Student: The target is a DUF2241 domain-containing protein from Mobiluncus: MSENATYEQMLAQINPRIGVEYVFASVTQLPPDVEPVALIREPEGITIGVTLEEAARAGLSTADPYTIITLSAPGSLDVVGLNSGIAQVLSSRSIPANIFSGIYHTHIFVPSKLANDAKAVLEDVSGQAKAWLDM

The starting antibody Fv, numbered sequentially along each chain, is: VH: EVQLVQSGAEVKKPGESLKISCKGSGYTFTFYWIGWVRQMPGKGLEWMGMINPGNSVTWYSEKFKVQVTISADKSISTAYLQWSSLKASDTAMYYCARGLDPGGEVLEYWGQGTLVTVSS VL: DIVMTQTPLSLSVTPGQPASISCRSSQSFPLFLEYPELHWYLQKPGQSPQLLIYEASKRASGVPDRFSGSGSGTDFTLKISRVEAEDVGVYYCMQTDQWPHTFGQGTKVEIK

Folding the sequences together gives this model.
């Protein structure tokens, strides 16, 4: 299968689903009783993504929440260009996105007030990919 | 209309190989997962694994991953379940099923089942 | 692996009466999905399984509105508001939240 056909095949199957809200914060150590959905260790601290409830319990700001959008396509690590394609279409609509590629799913965090718009953009791209492959 | 048609019943002896098939029609085969589910006589459903024919990614339940091979031939819209050496304990009904949505993992459309009987 | 535990394992219902089946998972499902990846199937005698409810509460195509699903966290419920003779069979819950996917052990529903 050509690389373009593989890319379009993955786009046709992304099936974006909206989840719950998170906030991102930098902490010096992981707070007890949180299970971060995302964690990146940096020299200045640990960046964590936690639910609004977890943030409130840990004394972290709950302002400016992000909503997760989870793709159903299997592991994006093997697909060239999937992340850049997602980032490009979302940025063309002025939607900031943090993309976290897991082994099983790609997760996209967008500002919560733009989550429905982001899902619609991803569904549109997926529909276009299906149409192209059916040609 | 979406259809999954499975190959016919098999009667085999222990140690023999077997490959059963599941042919999909009425939809674009490469957009949807095909899963395999075992049902031993008088027992419940067991998820064996599934394949995405679009990219050949295949996931197995740990219980089954050394016992069977799941594969697909997208040129003829067919998925396969295969044993290199059958055991009497492989006697069961085997179902294939297609995902509900493109790339979705929920099984909606089911084949009619293939009864595999392994006896000495 | 996530273990799905159904109760009861067997249920006898007078036609026209309601029925309720519970399914409990050994772990909470991820909070990042709007709808839990918990599904319900019916296997009528001699037939292949058929999808009834997906994502905890969504009815599959062609499923009568007497079937409803609910639940969150680890506890999920399938309800039949008025059981009919055609509803007999074995009901299974299934999770697709994590690989490998797993079924509950089944609940046999019969008419008394």
């Amino acid at each position: 299968m050509s690389e373009n056909a593989t890319y379009e095949q993955m786009l046709a199957q992304i099936n974006p689903r909206i989840g719950v809200e998170y906030v991102f914060a930098s902490v010096t150590q992981l707070p007890p009783d949180v299970e971060p959905v995302a964690l990146i260790r940096e020299p200045e601290g640990i960046t964590i993504g936690v639910t609004l409830e977890e943030a409130a319990r840990a004394g972290l700001s709950t302002a400016d929440p992000y909503t997760i959008i989870t793709l159903s396509a299997p592991g994006s690590l093997d697909v060239v260009g999937l992340n850049s394609g997602i980032a490009q279409v979302l940025s063309s609509r002025s939607i900031p996105a943090n993309i976290f590629s897991g082994i099983y799913h790609t997760h996209i965090f967008v500002p919560s007030k733009l989550a429905n718009d982001a899902k619609a953009v991803l569904e549109d791209v997926s529909g276009q990919a299906k149409a192209w492959l059916d040609m | 209309e979406v259809q999954l048609v499975q190959s016919g019943a098999e009667v085999k002896k222990p140690g023999e190989s077997l490959k059963i098939s599941c042919k999909g029609s009425g939809y674009t085969f490469t957009f949807y997962w095909i899963g395999w589910v075992r049902q031993m006589p008088g027992k419940g459903l067991e998820w064996m694994g599934m394949i995405n024919p679009g990219n050949s990614v295949t996931w197995y339940s740990e219980k089954f991953k050394v016992q069977v091979t799941i594969s697909a031939d997208k040129s003829i819209s067919t998925a396969y379940l295969q044993w290199s050496s059958l055991k009497a304990s492989d006697t069961a009904m085997y179902y294939c099923a297609r995902g509900l949505d493109p790339g979705g993992e929920v099984l909606e459309y089911w084949g009619q089942g293939t009864l595999v009987t392994v006896s000495s | 692996d996530i273990v799905m535990t159904q109760t009861p394992l067997s249920l006898s219902v007078t036609p026209g009466q309601p029925a309720s089946i519970s399914c409990r998972s050994s772990q909470s499902f991820p909070l990042f999905l709007e709808y839990p990846e918990l599904h319900w199937y019916l296997q009528k005698p001699g037939q292949s399984p058929q999808l009834l409810i997906y994502e905890a509460s969504k009815r599959a195509s062609g499923v009568p509105d007497r079937f409803s699903g609910s639940g969150s966290g680890t506890d999920f419920t399938l309800k039949i508001s008025r059981v009919e003779a055609e509803d007999v069979g074995v009901y299974y819950c299934m999770q697709t939240d994590q690989w490998p996917h797993t079924f509950g052990q089944g609940t046999k529903v019969e008419i008394k």

Tutor: Every structure and outcome we discuss comes from prediction, and none from measurement.

Student: What do heavy-chain N55G and light-chain E34G do?

Tutor: Predicted binding is reduced, so the start remains the running best. Heavy-chain N55 in CDR-H2 only grazes target M10 and P74, while light-chain E34 in CDR-L1 hydrogen-bonds to target I18, backbone to backbone. Glycine could make that bond too, so the cost may lie in looser loops, but the variant has no reliable pose to check.

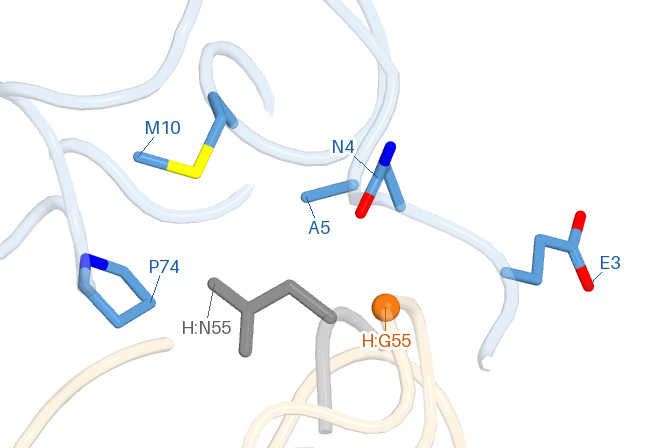
Heavy-chain N55G, with the old side chain gray, the new residue orange, and target residues including M10 and P74 blue. Throughout, dashed lines are the polar contacts of just the one model drawn; the description keeps to bonds found in a majority of the models.

Student: What about heavy-chain G103H and G104T?

Tutor: That variant is a poorer predicted binder than the start. These CDR-H3 glycines lie lightly against the target, G103 by target Q13 and S72, and G104 by target N15. Side chains might crowd that space or restrict the loop's turn, though the new complex is too uncertain to tell.

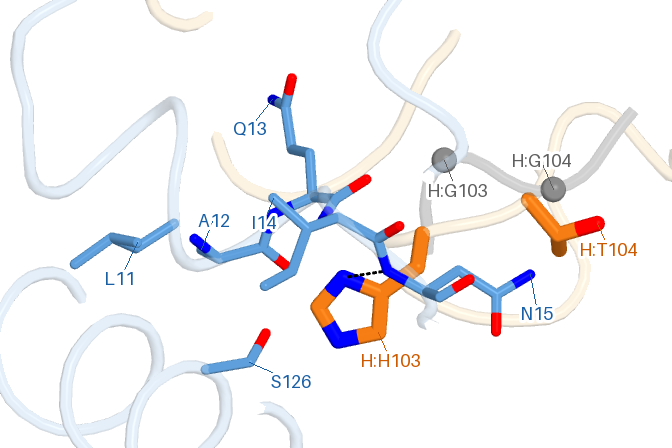
Heavy-chain G103H and G104T beside target Q13, I14 and N15.

Student: And heavy-chain G54Y with P102L?

Tutor: It comes out behind in the prediction, and we keep the start. Heavy-chain G54 in CDR-H2 skims target M1 and Q9, and P102 in CDR-H3 rests against target K130. Glycine permits unusual backbone angles and proline restricts them, so either mutation could reshape a loop. No dependable pose emerges to confirm this.

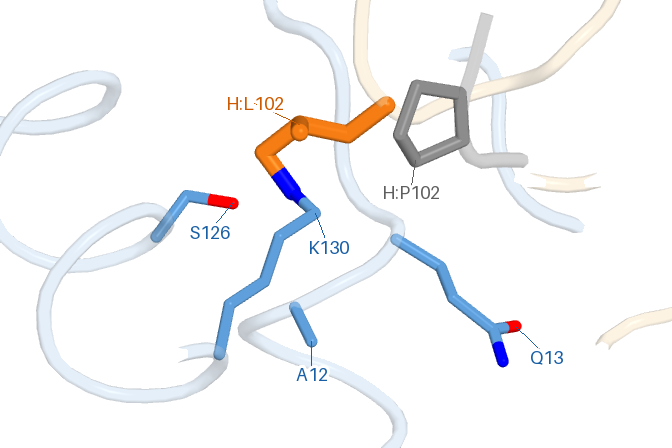
Heavy-chain P102L with target A12, Q13 and K130.

Student: How do light-chain L31Q and F32M fare?

Tutor: Predicted affinity is higher, and this becomes the running best. In CDR-L1, light-chain M32 retains the phenylalanine's packing against target I68 and H107 and its backbone hydrogen bond with target V20, but gives up the bond to G19 and the packing on Y22. Light-chain position 31 stays peripheral. Flexible methionine may fit more comfortably, but the contacts don't explain the gain, and neither mutation can take sole credit.

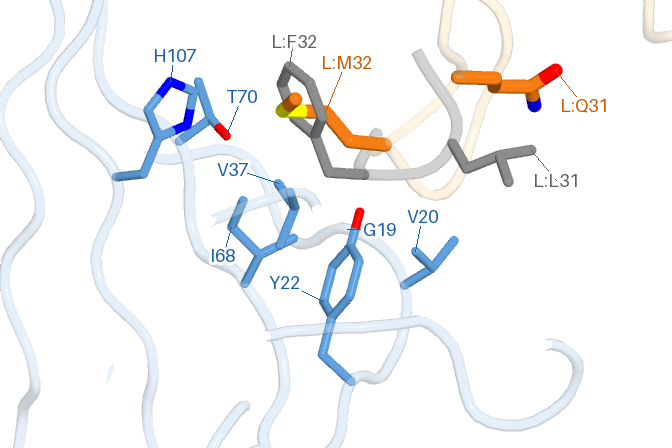
Light-chain F32M and L31Q near target V20, Y22, I68 and H107.

Student: What happens with heavy-chain F31I alone?

Tutor: It is predicted to strengthen binding and is carried forward. In CDR-H1, the phenylalanine lies against target A12, K130, L133 and D134, and its backbone hydrogen-bonds to target Q13. Isoleucine settles against target Q9 and A12. Elsewhere, light-chain E34 gains packing with target I18, and heavy-chain T30 loses its backbone bond to target Q9. A compact, branched hydrophobe seems to suit this helical surface.

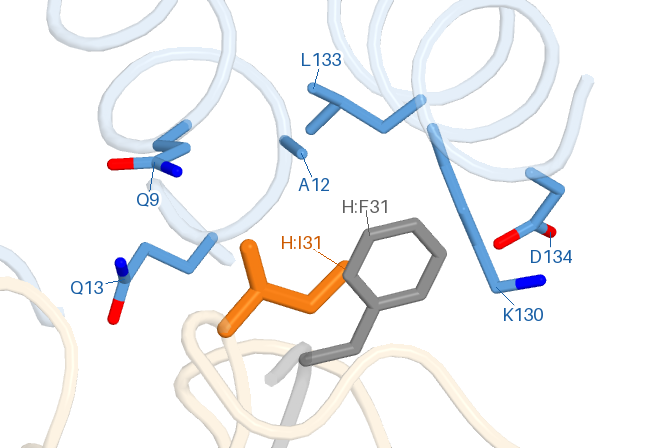
Heavy-chain F31I among target Q9, A12, K130 and L133.

Student: Suppose we make light-chain L33H and W99Y?

Tutor: Predicted binding is essentially unchanged, so neither is kept. Light-chain L33 leans on target R17, whereas histidine meets target T70. In CDR-L3, tyrosine packs against target Y104 as tryptophan does, suggesting that one aromatic side chain can stand in for the other.

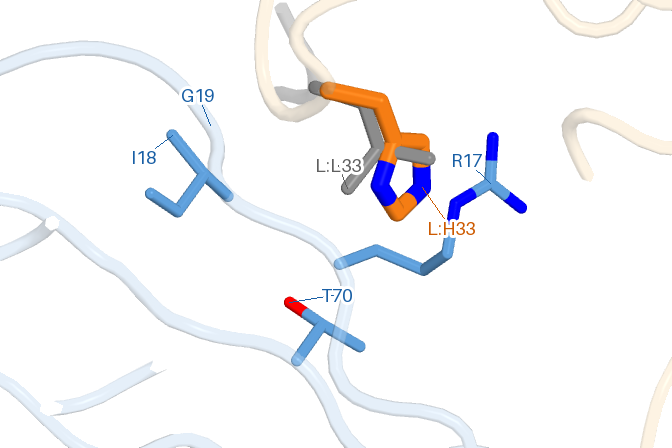
Light-chain L33H beside target R17 and T70.

Student: What of heavy-chain T28Y and G103T?

Tutor: Predicted affinity is far lower, and both are dropped. In the running best, heavy-chain T28 in CDR-H1 hydrogen-bonds to target D134, and the backbone of heavy-chain G103 bonds to target S72. Larger residues could disrupt these close polar contacts, but the variant cannot be placed with confidence.

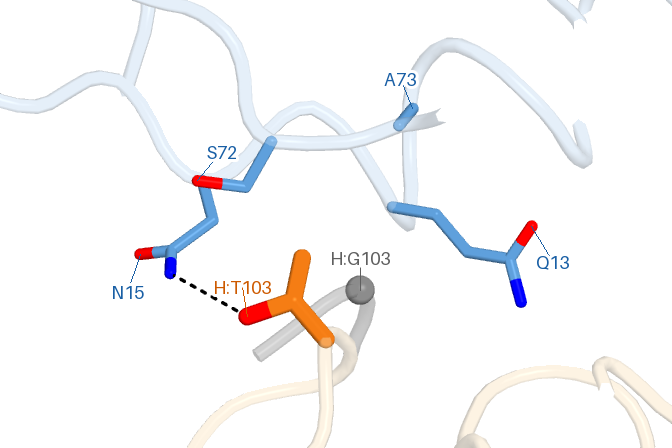
Heavy-chain G103T with target Q13, N15 and S72.

Student: How about heavy-chain I31L with light-chain M32L?

Tutor: The pair is predicted to weaken binding, so the running best stands. Heavy-chain L31 makes a backbone hydrogen bond to target Q13 but lacks isoleucine's packing against Q9 and A12. Heavy-chain T30 also gains a bond to target Q13, while heavy-chain P102 loses its packing there. Light-chain L32 holds on to target V20 and I68 but not H107. Both mutations preserve hydrophobicity, so shape probably matters.

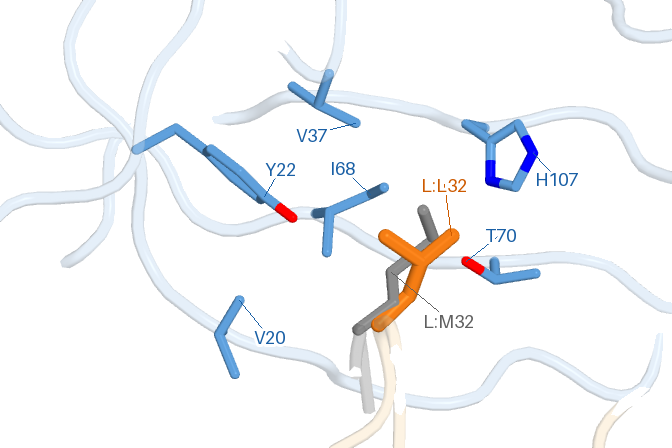
Light-chain M32L near target V20, I68 and H107.

Student: And heavy-chain T30D with I31Y?

Tutor: This is a much poorer predicted binder and is set aside. Heavy-chain T30 hydrogen-bonds to target Q9, and its neighbor I31 fits against target Q9 and A12. A new charge beside a bulky ring may be hard to accommodate on that helix, though there is no trustworthy pose to inspect.

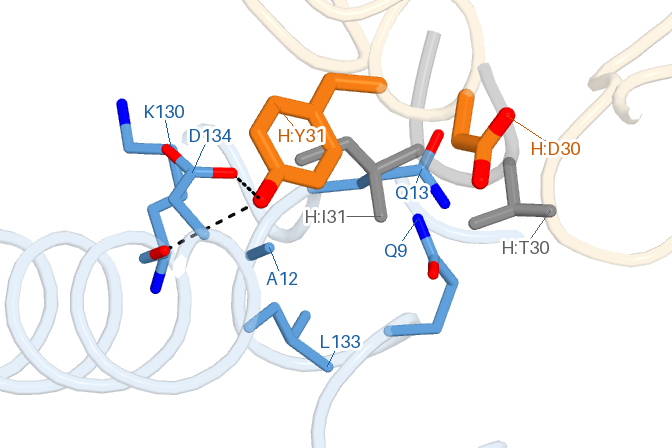
Heavy-chain I31Y and T30D with target Q9, A12, Q13 and D134.

Student: What do light-chain M32V and E37R give?

Tutor: Predicted binding is sharply reduced, so neither stays. Light-chain E37 in CDR-L1 forms a salt bridge with target R17, and arginine would put like charges together. Valine may also be too short to reach target I68 and H107 as methionine does. Both explanations are inferences, since the variant's placement is unresolved.

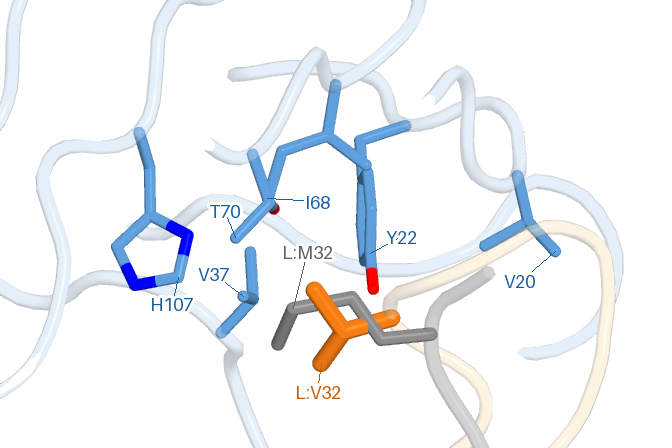
Light-chain M32V beside target V20, I68 and H107.

Student: What about light-chain M32W and L33M?

Tutor: They come out behind the running best in the prediction. Tryptophan covers target I68, T70 and H107, but the backbone hydrogen bond with target V20 disappears. Light-chain M33 only brushes target R17, where leucine packs. Perhaps the large ring shifts the loop away from the target's strand.

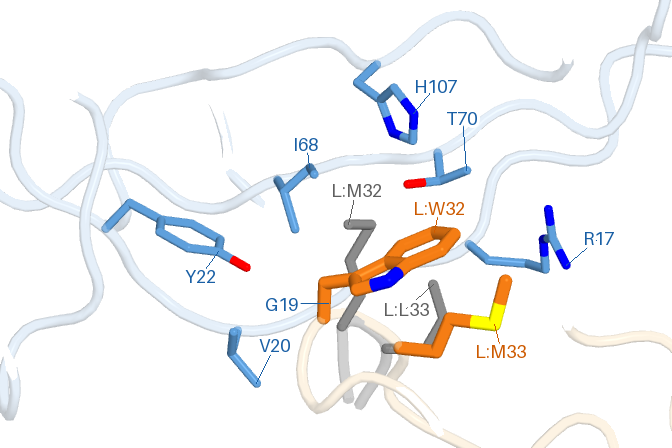
Light-chain M32W and L33M with target R17, V20, I68, T70 and H107.

Student: And heavy-chain W59I with G104T?

Tutor: Predicted affinity is lower, leaving the running best in place. Heavy-chain W59 in CDR-H2 lies against target Y104, which isoleucine scarcely reaches. Heavy-chain T104 adds a hydrogen bond to target N15, while light-chain E34 loses its packing with target I18. The new bond apparently cannot make up for the losses.

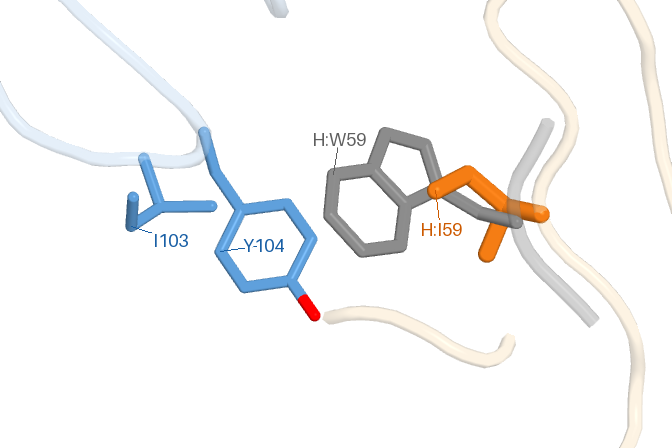
Heavy-chain W59I beside target I103 and Y104.

Student: How do heavy-chain W59Y and P102G do together with light-chain W99L?

Tutor: They make a poorer predicted binder and are not kept. Heavy-chain Y59 and light-chain L99 both still pack against target Y104. Glycine, however, gives up proline's packing with target Q13 and K130 and may loosen CDR-H3. Light-chain E34 again loses packing with target I18, although heavy-chain I31 gains a backbone bond to target Q13. Removing proline is a plausible cause, but it is not isolated.

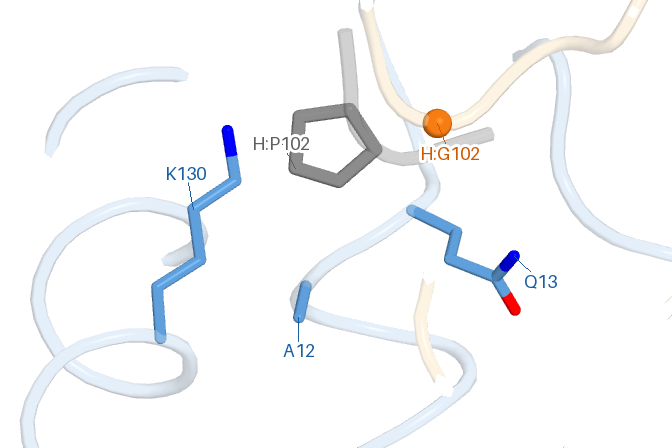
Heavy-chain P102G near target A12, Q13 and K130.

Student: What happens with heavy-chain T30S and N55Y plus light-chain Q31L?

Tutor: Predicted binding is improved, and all three enter the running best. Where asparagine hardly meets the target, heavy-chain Y55 packs against target M10, Q13, A73 and P74, so the ring plausibly fills an underused, largely nonpolar patch. Heavy-chain S30 preserves the hydrogen bond to target Q9, and the restored light-chain L31 stays at the margin. Heavy-chain E105 also gains a hydrogen bond to target H105.

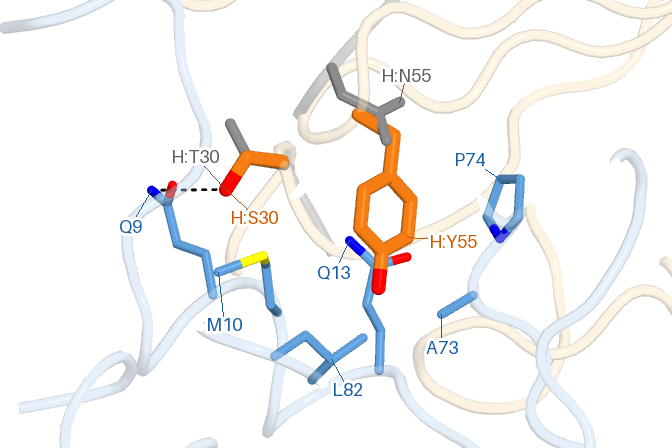
Heavy-chain N55Y and T30S with target Q9, M10, Q13, A73 and P74.

Student: What about heavy-chain G103N and light-chain L33I?

Tutor: That variant falls far behind in the prediction and is discarded. It yields no credible pose, so we have only the old contacts: heavy-chain G103 bonds through its backbone to target S72, and light-chain L33 rests on target R17. Asparagine may not fit where glycine does, and isoleucine's branching near the backbone could disturb CDR-L1.

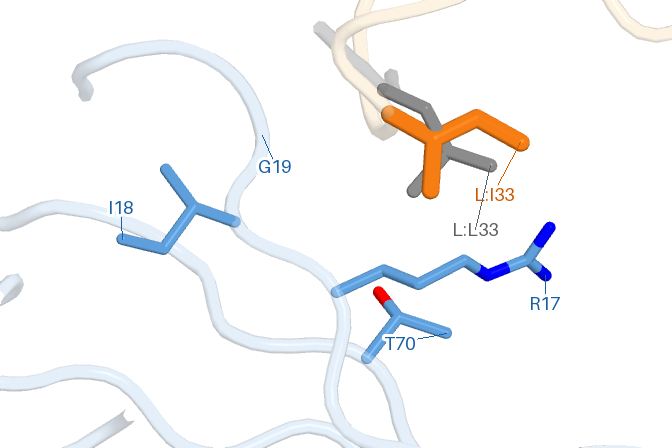
Light-chain L33I beside target R17, I18 and T70.

Student: And heavy-chain Y55F with E105H?

Tutor: This is a better predicted binder and becomes the running best. Heavy-chain F55 keeps target M10, Q13 and P74 and exchanges A73 for V79, consistent with a nonpolar patch. In CDR-H3, the new histidine trades glutamate's bond to target H105 for packing against target S72 and a hydrogen bond to its backbone, while heavy-chain G103 loses its own bond to S72. Heavy-chain W33 and N52 gain packing with target P74. Light-chain M32 now packs against target V20 but loses its backbone bond there and its packing with I68. Either mutation could be responsible for the gain.

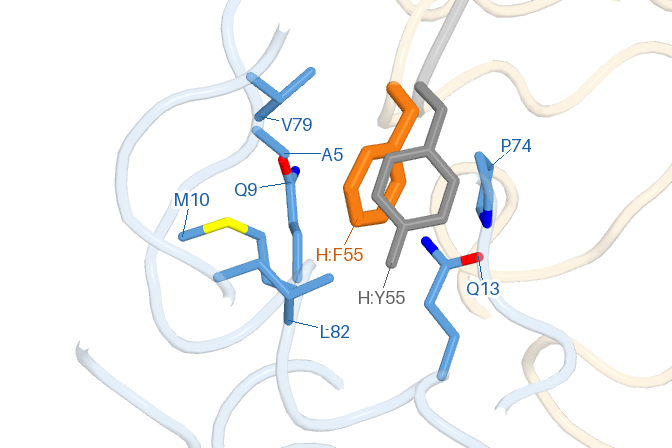
Heavy-chain Y55F among target M10, Q13, P74 and V79.

Student: How do heavy-chain Y32R and P102T fare?

Tutor: They are predicted to weaken binding greatly. Heavy-chain Y32 in CDR-H1 just skirts target K130, and arginine makes only glancing contact with target Q13. Heavy-chain T102 still meets target K130 and hydrogen-bonds to the backbone of target A12, but lacks proline's packing with Q13. Heavy-chain H105 stops packing against target S72, and light-chain M32 swaps its packing with target V20 for the backbone bond. A looser loop or positive charge near target K130 may contribute, but the contacts don't account for so large a drop.

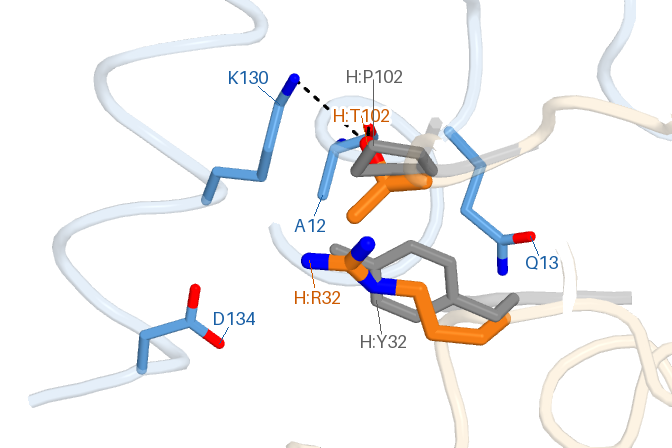
Heavy-chain P102T and Y32R with target A12, Q13, K130 and D134.

Student: Which design is best overall?

Tutor: The one carrying heavy-chain T30S, F31I, N55F and E105H with light-chain F32M. Its predicted affinity is far higher than the start's, and its interface is modelled with confidence: VH: EVQLVQSGAEVKKPGESLKISCKGSGYTFSIYWIGWVRQMPGKGLEWMGMINPGFSVTWYSEKFKVQVTISADKSISTAYLQWSSLKASDTAMYYCARGLDPGGHVLEYWGQGTLVTVSS VL: DIVMTQTPLSLSVTPGQPASISCRSSQSFPLMLEYPELHWYLQKPGQSPQLLIYEASKRASGVPDRFSGSGSGTDFTLKISRVEAEDVGVYYCMQTDQWPHTFGQGTKVEIK

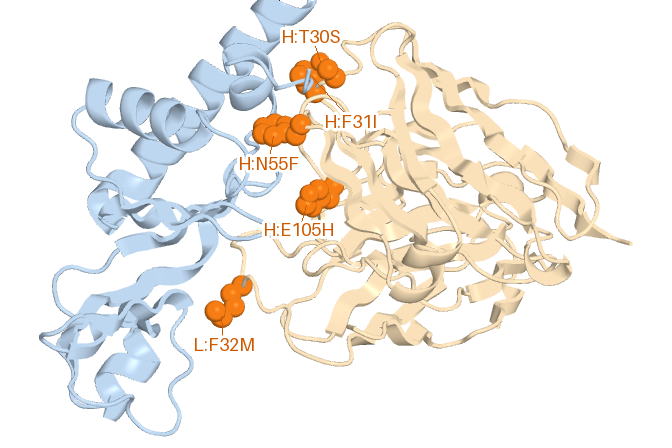
The whole final complex, with the target pale blue, the binder pale orange, and side chains that differ from the start as orange spheres.

Student: So what does this target want from a binder?

Tutor: On the heavy chain, the predictions favor small hydroxyl residues at 28 and 30 to bond with target D134 and Q9, isoleucine at 31 against the helix bearing target Q9 and A12, and an aromatic ring at 55 over target M10 and P74. Heavy-chain W33, N52 and V57 also surround target P74. In CDR-H3, they favor proline at 102, glycines at 103 and 104, and histidine at 105 facing target S72.

On the light chain, they favor methionine at 32 by target V20, a backbone bond from E34 to target I18, and L33 with an acidic residue at 37 around target R17. Aromatic side chains at light-chain 99 and heavy-chain 59 suit target Y104.

The predictions argue against replacing the CDR-H3 proline or glycines, placing bulky rings at heavy-chain 28 or 31, and reversing the charge opposite target R17. Only heavy-chain F31I appears alone in a variant, so the other preferences are inferred from combined mutations and modelled contacts.